User: What surface does this nanobody cover on its target, an ankyrin repeat domain-containing protein from Helicobacter apodemus?

Target: MNFYENDCFDEKISKEELKVAIENRDNEFVIDFLEFNKHIGWNKSDFIELKECAENCNNKEIIEAINNSGLIE

Starting nanobody: QVQLQESGGGLVQPGGSLRLSCSASGSLGRISRLGWYRQALGKQRELVANIRFSGKTNYIDSVKGRFTISRDNAKNMVYLQMNSLKPEDTAVYFCNARRSSFGPNGPGADYWGQGTQVTVSS

Folding the sequences together gives this model.
């Protein structure tokens, strides 16, 4: 646990956070993020990295969600 | 690691309003979903409303148009505004938070408050 992080609801999501969520099958959170495309500086290559993460851990639901999202086209 | 404390319950006449509050404290981490559930006497706990990290809300049909979930991210508060209350809304209302599985604490977990009683009776 990082005791120095801001403990509030409104923290920016990192790519690393999403990769851990994919690996741990926290799919609702990942799908919520994908559907709500906030202006957080993410680009196509970031979503390709998330898809690769999902492939490496065989998270089929997230592979499908990214494929259907339009974010890597 | 997440502590939830509800407040704002009470006795109210049909047609009345209440606002429930829930304070989140402790090592919050990433809270991916906040919600309100209720449990009437002799029934199972049921979802009432939730709000996801994105801000997307969801309500059960019986409360749509009458209840509004909201949050104050800076204060780590979540609210349930309950309008046009009916006797069938009588229940213990529980605050719920789902912590994502980000970080060293491993898999995600659900946290619950102790509940606050709402009684709608003439």
């Amino acid at each position: 646990m990082n005791f120095y992080e801001n403990d509030c609801f409104d923290e920016k999501i990192s790519k690393e956070e999403l990769k851990v969520a994919i690996e741990n099958r926290d799919n609702e959170f990942v799908i919520d993020f994908l559907e709500f495309n906030k202006h957080i500086g993410w680009n196509k290559s970031d979503f390709i990295e998330l898809k690769e993460c999902a492939e490496n851990c065989n998270n089929k639901e997230i592979i499908e969600a990214i494929n259907n999202s339009g974010l890597i086209e | 690691q997440v502590q939830l404390q509800e407040s704002g319950g009470g006795l109210v006449q049909p047609g009345g309003s209440l606002r429930l509050s829930c304070s989140a404290s402790g090592s919050l981490g990433r809270i991916s979903r906040l919600g309100w559930y209720r449990q009437a006497l002799g029934k199972q706990r049921e979802l009432v409303a939730n709000i996801r990290f994105s801000g997307k809300t969801n309500y059960i049909d019986s409360v749509k148009g009458r209840f509004t979930i909201s949050r104050d991210n800076a204060k780590n508060m979540v609210y349930l505004q309950m309008n046009s209350l009916k006797p069938e809304d009588t229940a213990v209302y529980f605050c719920n938070a789902r912590r994502s599985s980000f970080g060293p604490n491993g898999p995600g977990a659900d946290y619950w408050g102790q509940g606050t009683q709402v009684t709608v009776s003439s």

Advisor: It covers helices and loops that mix aromatic and acidic side chains, including the target's Phe9, Phe29, Phe36, Glu17, Asp26, Glu28 and Asp32. All three CDR loops and some framework take part. Numbering is sequential along each chain, with no antibody scheme. Every structure and binding outcome here is computed, not measured. Each mutant is built on and compared with the template, the best design so far.

User: Is the binder improved by Arg98Lys with Pro104Arg?

Advisor: It appears not; predicted binding worsens. In CDR3, Arg98 forms a salt bridge with the target's Asp26, while Pro104 has no lasting contact. The mutant cannot be placed reliably. Lysine keeps the charge but has less reach, and losing proline may loosen the loop.

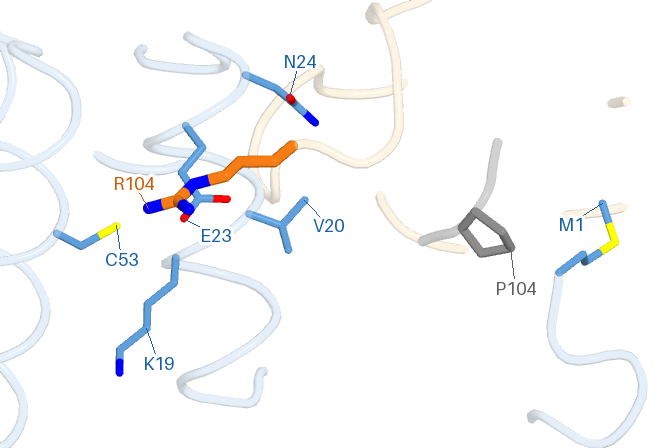
Pro104Arg is overlaid on the template's pose near target Val20, Glu23 and Asn24, with the old side chain gray, the new one orange and target residues blue. The close-ups each come from a single predicted structure, whose polar contacts are dashed; only those that persist from model to model count as bonds in the text.

User: Could Gly29Asp, Arg33Ile and Asn105His give it a tighter hold?

Advisor: No, the predicted hold is far looser, with no dependable pose. In CDR1, isoleucine cannot keep Arg33's salt bridge to target Glu28, and Asp29 brings negative charge toward an acidic protein. Either could hurt, though the template's Gly29 and Asn105 have little or no contact.

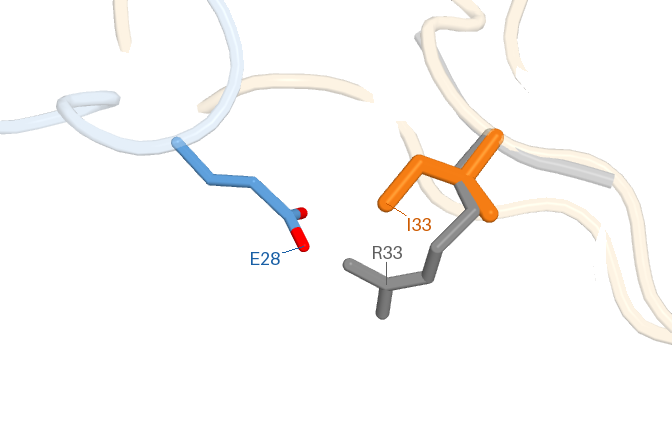
Arg33Ile is overlaid on the template's pose beside target Glu28.

User: Does the mutant with Ser100Ala, Phe102Leu and Gly108Ala outperform the template?

Advisor: Yes, it is predicted to, and it becomes the template. All three lie in CDR3. Ala100 rests against target Phe29 as serine did, Leu102 trades phenylalanine's contact with target Glu17 for Ala21 and Phe29, and Ala108 grazes target Asp26. The pose shifts, costing some packing on target Asp7 and Phe9. A better hydrophobic fit around Phe29 may outweigh that, but no substitution is tested alone.

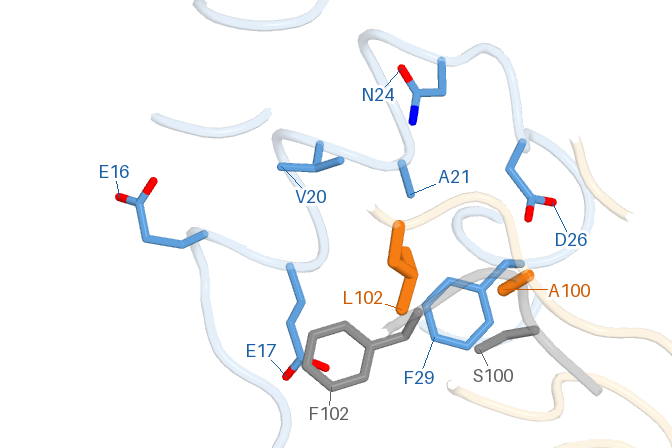
Phe102Leu and Ser100Ala are shown with target Glu17, Ala21 and Phe29.

User: What do Arg33Gly, Arg52Asn and Ser54Phe do to binding?

Advisor: Decline, predicted to be steep. Arg33's bridge to target Glu28 goes again. In CDR2, Arg52 lies against target Asp32, and Ser54 hydrogen-bonds to that aspartate, which a phenylalanine side chain cannot do. No convincing complex emerges, perhaps because these acidic residues lose their partners.

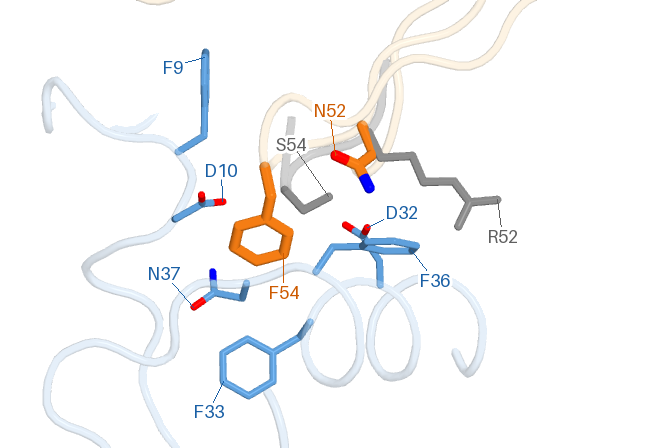
Ser54Phe and Arg52Asn are overlaid on the template's pose near target Asp32 and Phe36.

User: Do Ile31Leu and Ala100Phe improve the binder?

Advisor: It appears not; predicted binding worsens sharply, and the pose is uncertain. Ile31 in CDR1 has no steady contact in this template, whereas Ala100 already meets target Phe29. A ring there may be too bulky.

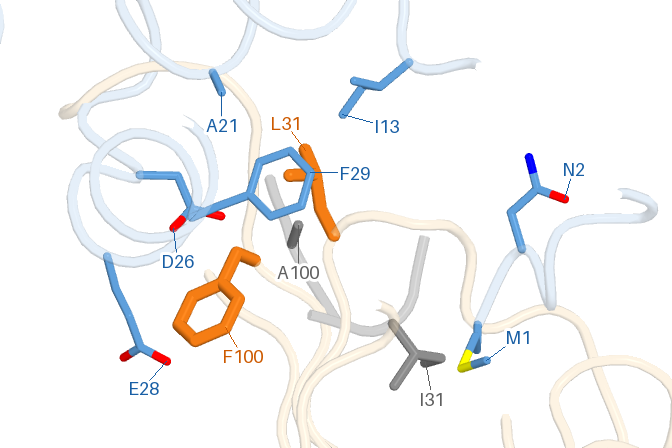
Ala100Phe and Ile31Leu are overlaid on the template's pose around target Ile13 and Phe29.

User: Could Phe53Tyr and Ser54Arg tighten the hold?

Advisor: No, the modelled hold is looser. In a shifted pose, Tyr53 keeps phenylalanine's packing on target Ile13 and Phe29 and adds Cys8, Asp32, Phe33 and Phe36. Arg54 gives up serine's hydrogen bonds to target Asp32 for bonds to the backbone of Phe9 and Asp10. The binder's Arg52 gains a bridge to Asp32, but its Leu102 leaves target Ala21. The new contacts apparently do not repay the losses.

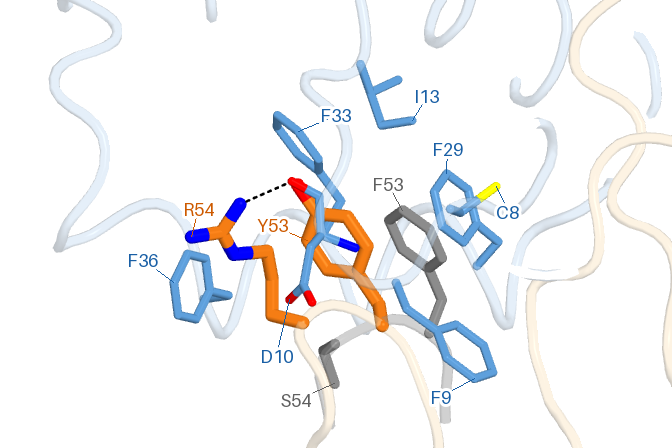
Phe53Tyr and Ser54Arg are shown with target Phe9, Asp10, Ile13 and Phe29.

User: Does the Ser54Trp and Ala100Tyr mutant outperform the template?

Advisor: No, it is predicted to underperform badly and has no trustworthy pose. Large rings replace small side chains that sit against target Asp32 and Phe29, respectively. Crowding is plausible at both sites, and the serine hydroxyl is lost too.

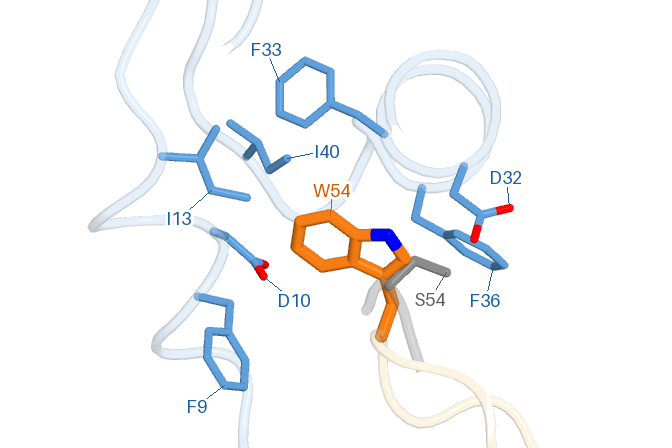
Ser54Trp is shown with target Asp32, Phe33 and Phe36.

User: What is the verdict on Ile31Trp with Gly103Ser?

Advisor: Decline, and a large one in the prediction. Ile31 has no steady contact, and Gly103 in CDR3 only brushes target Val20 and Asn24. With the mutant's placement unresolved, the contacts do not explain this, though tryptophan may be hard to accommodate.

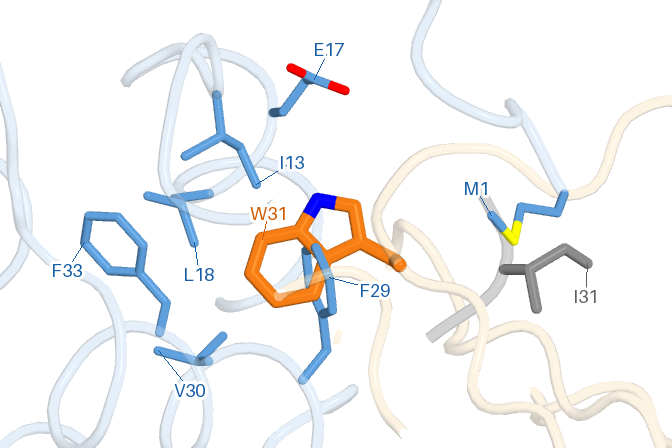
Ile31Trp is overlaid on the template's pose near target Ile13, Phe29 and Phe33.

User: Is the binder improved by Gly29Ile, Arg33Ile and Ser101Phe?

Advisor: It appears not; predicted binding is far worse, without a reliable pose. Gly29 merely skims target Phe3, but Arg33 pairs with target Glu28, and Ser101 in CDR3 hydrogen-bonds to target Asn24 and Asp26. Greasy side chains probably suit these polar partners poorly.

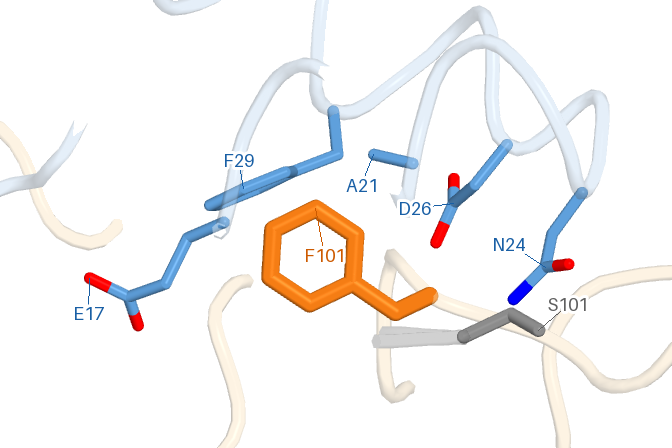
Ser101Phe is overlaid on the template's pose beside target Asn24 and Asp26.

User: Could Leu28Arg and Lys56Asn strengthen its grip?

Advisor: No, the computed grip is much looser, and no pose is convincing. Leu28 in CDR1 leans on target Phe3, and Lys56 in CDR2 just reaches target Asp32. Charging a hydrophobic contact could hurt, as could removing a positive charge near an aspartate.

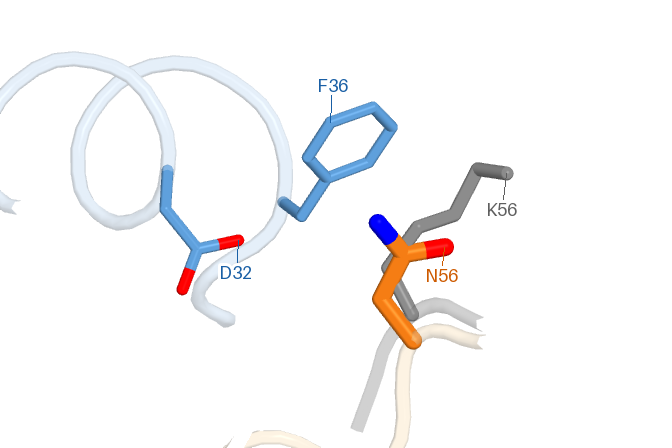
Lys56Asn is overlaid on the template's pose near target Asp32 and Phe36.

User: Does the mutant with Arg30Lys and Leu102His beat the template?

Advisor: No, it is expected to fall far short, and its position is uncertain. Arg30 in CDR1 bridges to target Glu17 and lies against Tyr4 and Phe29, while Leu102 covers target Ala21 and Phe29. Lysine preserves the charge, so polar histidine on a nonpolar patch is a reasonable, unproven suspect.

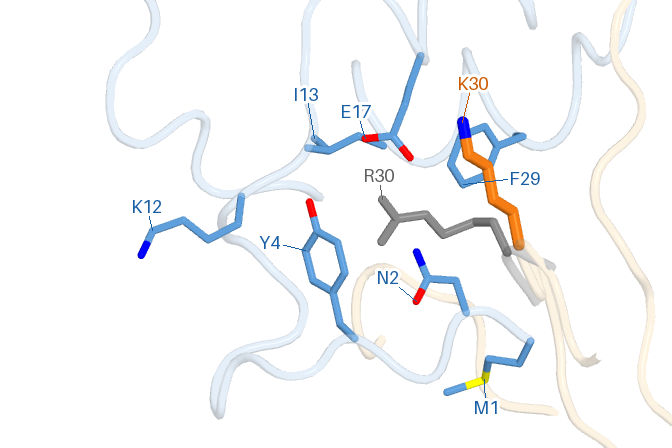
Arg30Lys is overlaid on the template's pose near target Tyr4, Glu17 and Phe29.

User: Sum up the effect of Arg52Phe and Lys56Arg.

Advisor: Improvement, as predicted, so both enter the template. Phe52 keeps arginine's packing on target Asp32 and extends it to Glu28. Where lysine hardly reached Asp32, Arg56 forms a salt bridge and also lies against target Phe36. The pose shifts, bringing binder Ala24 onto target Phe9 and binder Leu28 onto Asp7 and Cys8. The charge may be better placed at 56, though the pair shares the credit.

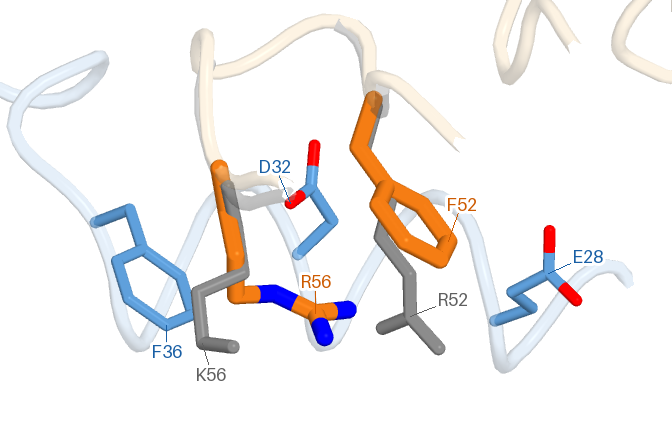
Arg52Phe and Lys56Arg are shown with target Glu28, Asp32 and Phe36, the old binder overlaid on the new pose.

User: Do Leu28Asp and Ser101Glu make a better binder?

Advisor: It appears not; predicted binding drops steeply, leaving no credible pose. Leu28 now packs against target Asp7, Cys8 and Phe9, and Ser101 bonds to target Asn24 and Asp26. Each substitution puts a negative charge beside an aspartate, so repulsion is a likely cause.

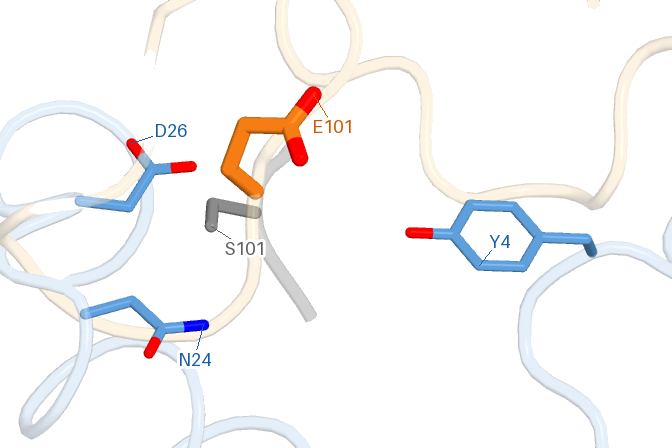
Ser101Glu is overlaid on the template's pose beside target Asn24 and Asp26.

User: Could Gly29Ser, Gly103Ile and Gly106Val give a tighter hold?

Advisor: Yes, the predicted hold is tighter, and all three are carried forward. Ser29 exchanges glycine's backbone bond to target Asn6 for light contact with Glu5, Cys8 and Asp10. In CDR3, Ile103 retains a backbone bond to target Asn24, which Val106 now brushes and the binder's Asn105 newly bonds through its backbone. Replacing glycines may steady the loops, but the contacts explain little.

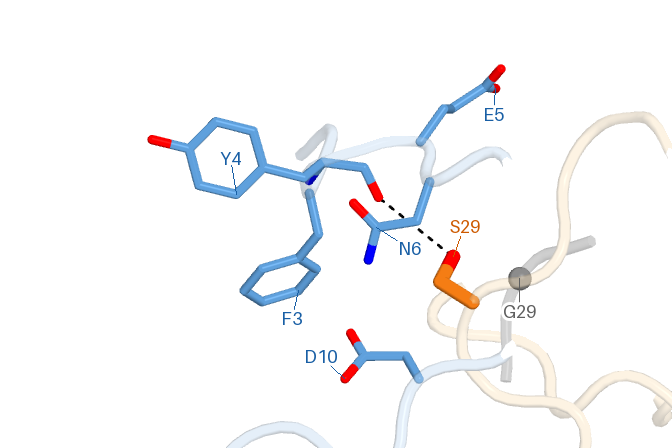
Gly29Ser is shown with target Glu5, Asn6 and Asp10.

User: Does the Phe53Asp and Ala108Lys mutant outperform the template?

Advisor: No, it underperforms heavily in the prediction and binds in a different pose. Phe53 packs against target Glu11, Ile13 and Phe29, whereas Asp53 ends up near the like charge of target Glu28. Lys108 lands on target Glu35 and Phe36, while alanine only grazed Asp26. Losing the aromatic anchor probably matters.

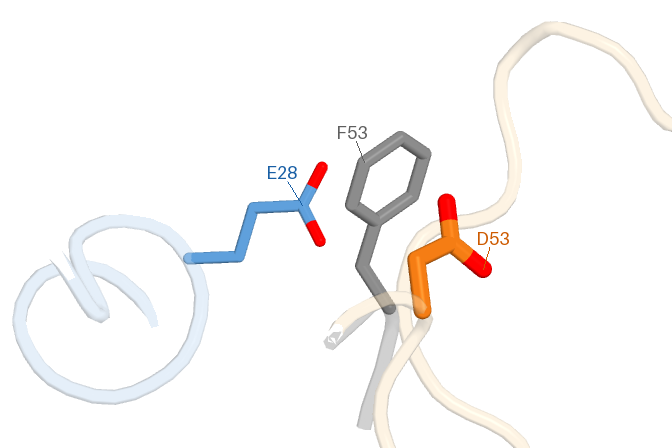
Phe53Asp is shown with target Glu28, the old binder overlaid on the new pose.

User: What follows from Gly26Asn, Leu102Met and Ala108Lys?

Advisor: Decline, predicted to be severe, with no settled pose. Gly26 in CDR1 skims target Asn6 and Asp7, Leu102 now rests on target Glu17, and Ala108 grazes target Asp26. These contacts identify no cause, although Lys108 also appears in the previous mutant.

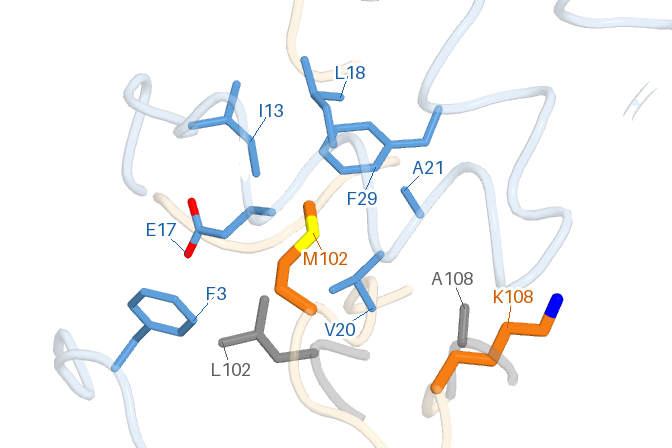
Leu102Met and Ala108Lys are overlaid on the template's pose, with target Glu17, Ala21 and Phe29 drawn.

User: Is the binder improved by Arg30Gly and Thr57Ile?

Advisor: It appears so; predicted binding improves, and both are kept. By now Arg30 only brushes target Ile13 and Glu17, so it probably has little to lose, and Gly30 just reaches target Asp10. Position 57 in CDR2 has no steady contact either way. The binder's Arg98 gains packing on target Glu28 as its Arg33 loses it. The contacts leave the gain largely unexplained.

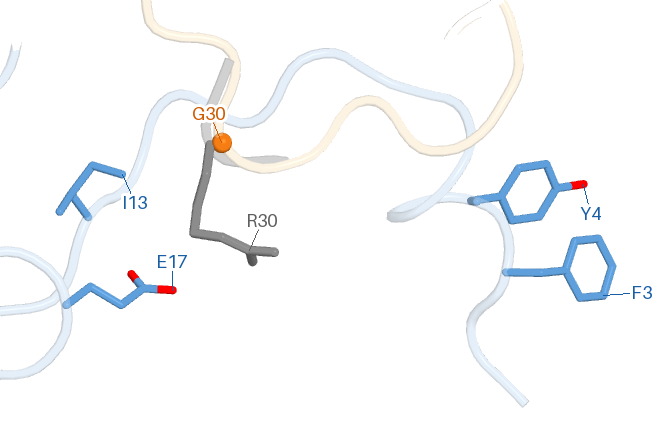
Arg30Gly is shown with target Ile13 and Glu17.

User: Which design is best overall?

Advisor: That last mutant, which is predicted to bind far better than the starting nanobody, with a confidently modelled interface.

Final nanobody: QVQLQESGGGLVQPGGSLRLSCSASGSLSGISRLGWYRQALGKQRELVANIFFSGRINYIDSVKGRFTISRDNAKNMVYLQMNSLKPEDTAVYFCNARRASLIPNVPAADYWGQGTQVTVSS

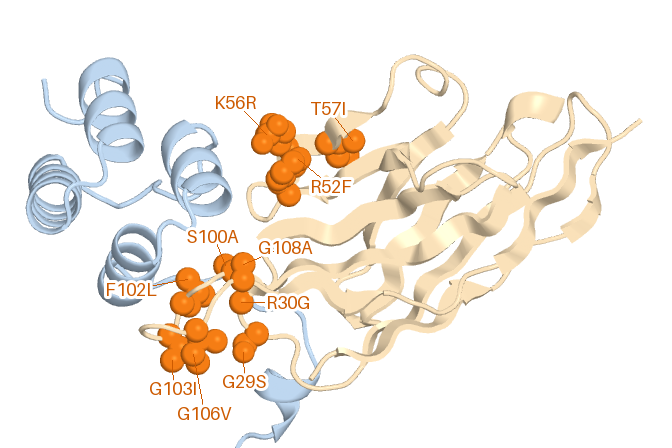
The final complex has the target in pale blue, the binder in pale orange and side chains that differ from the start as orange spheres.

User: What does this target want from a binder?

Advisor: The predictions favor hydrophobic cover for its phenylalanines and positive or hydrogen-bonding partners for its acids. Target Phe9 is covered by the binder's Ala24, Leu28, Ile31 and Leu34, with framework Arg71 and Asn76. Target Phe29 takes an aromatic Phe53, small Ser32 and Ala100, and an aliphatic Leu102.

The binder's Arg33, Arg56 and Arg98 pair with target Glu28, Asp32 and Asp26, while its Phe52 lies over Glu28 and Asp32. Small, polar Ser54 and Ser101 bond to target Asp32 and Asn24, respectively, and the CDR3 backbone also holds Asn24.

The predictions disfavor acidic side chains at binder positions 28, 53 and 101, bulky ones at 54, 100 and 101, lysine at 108, and the loss of Arg33. Since substitutions always come in groups, each of these single-position preferences remains an inference.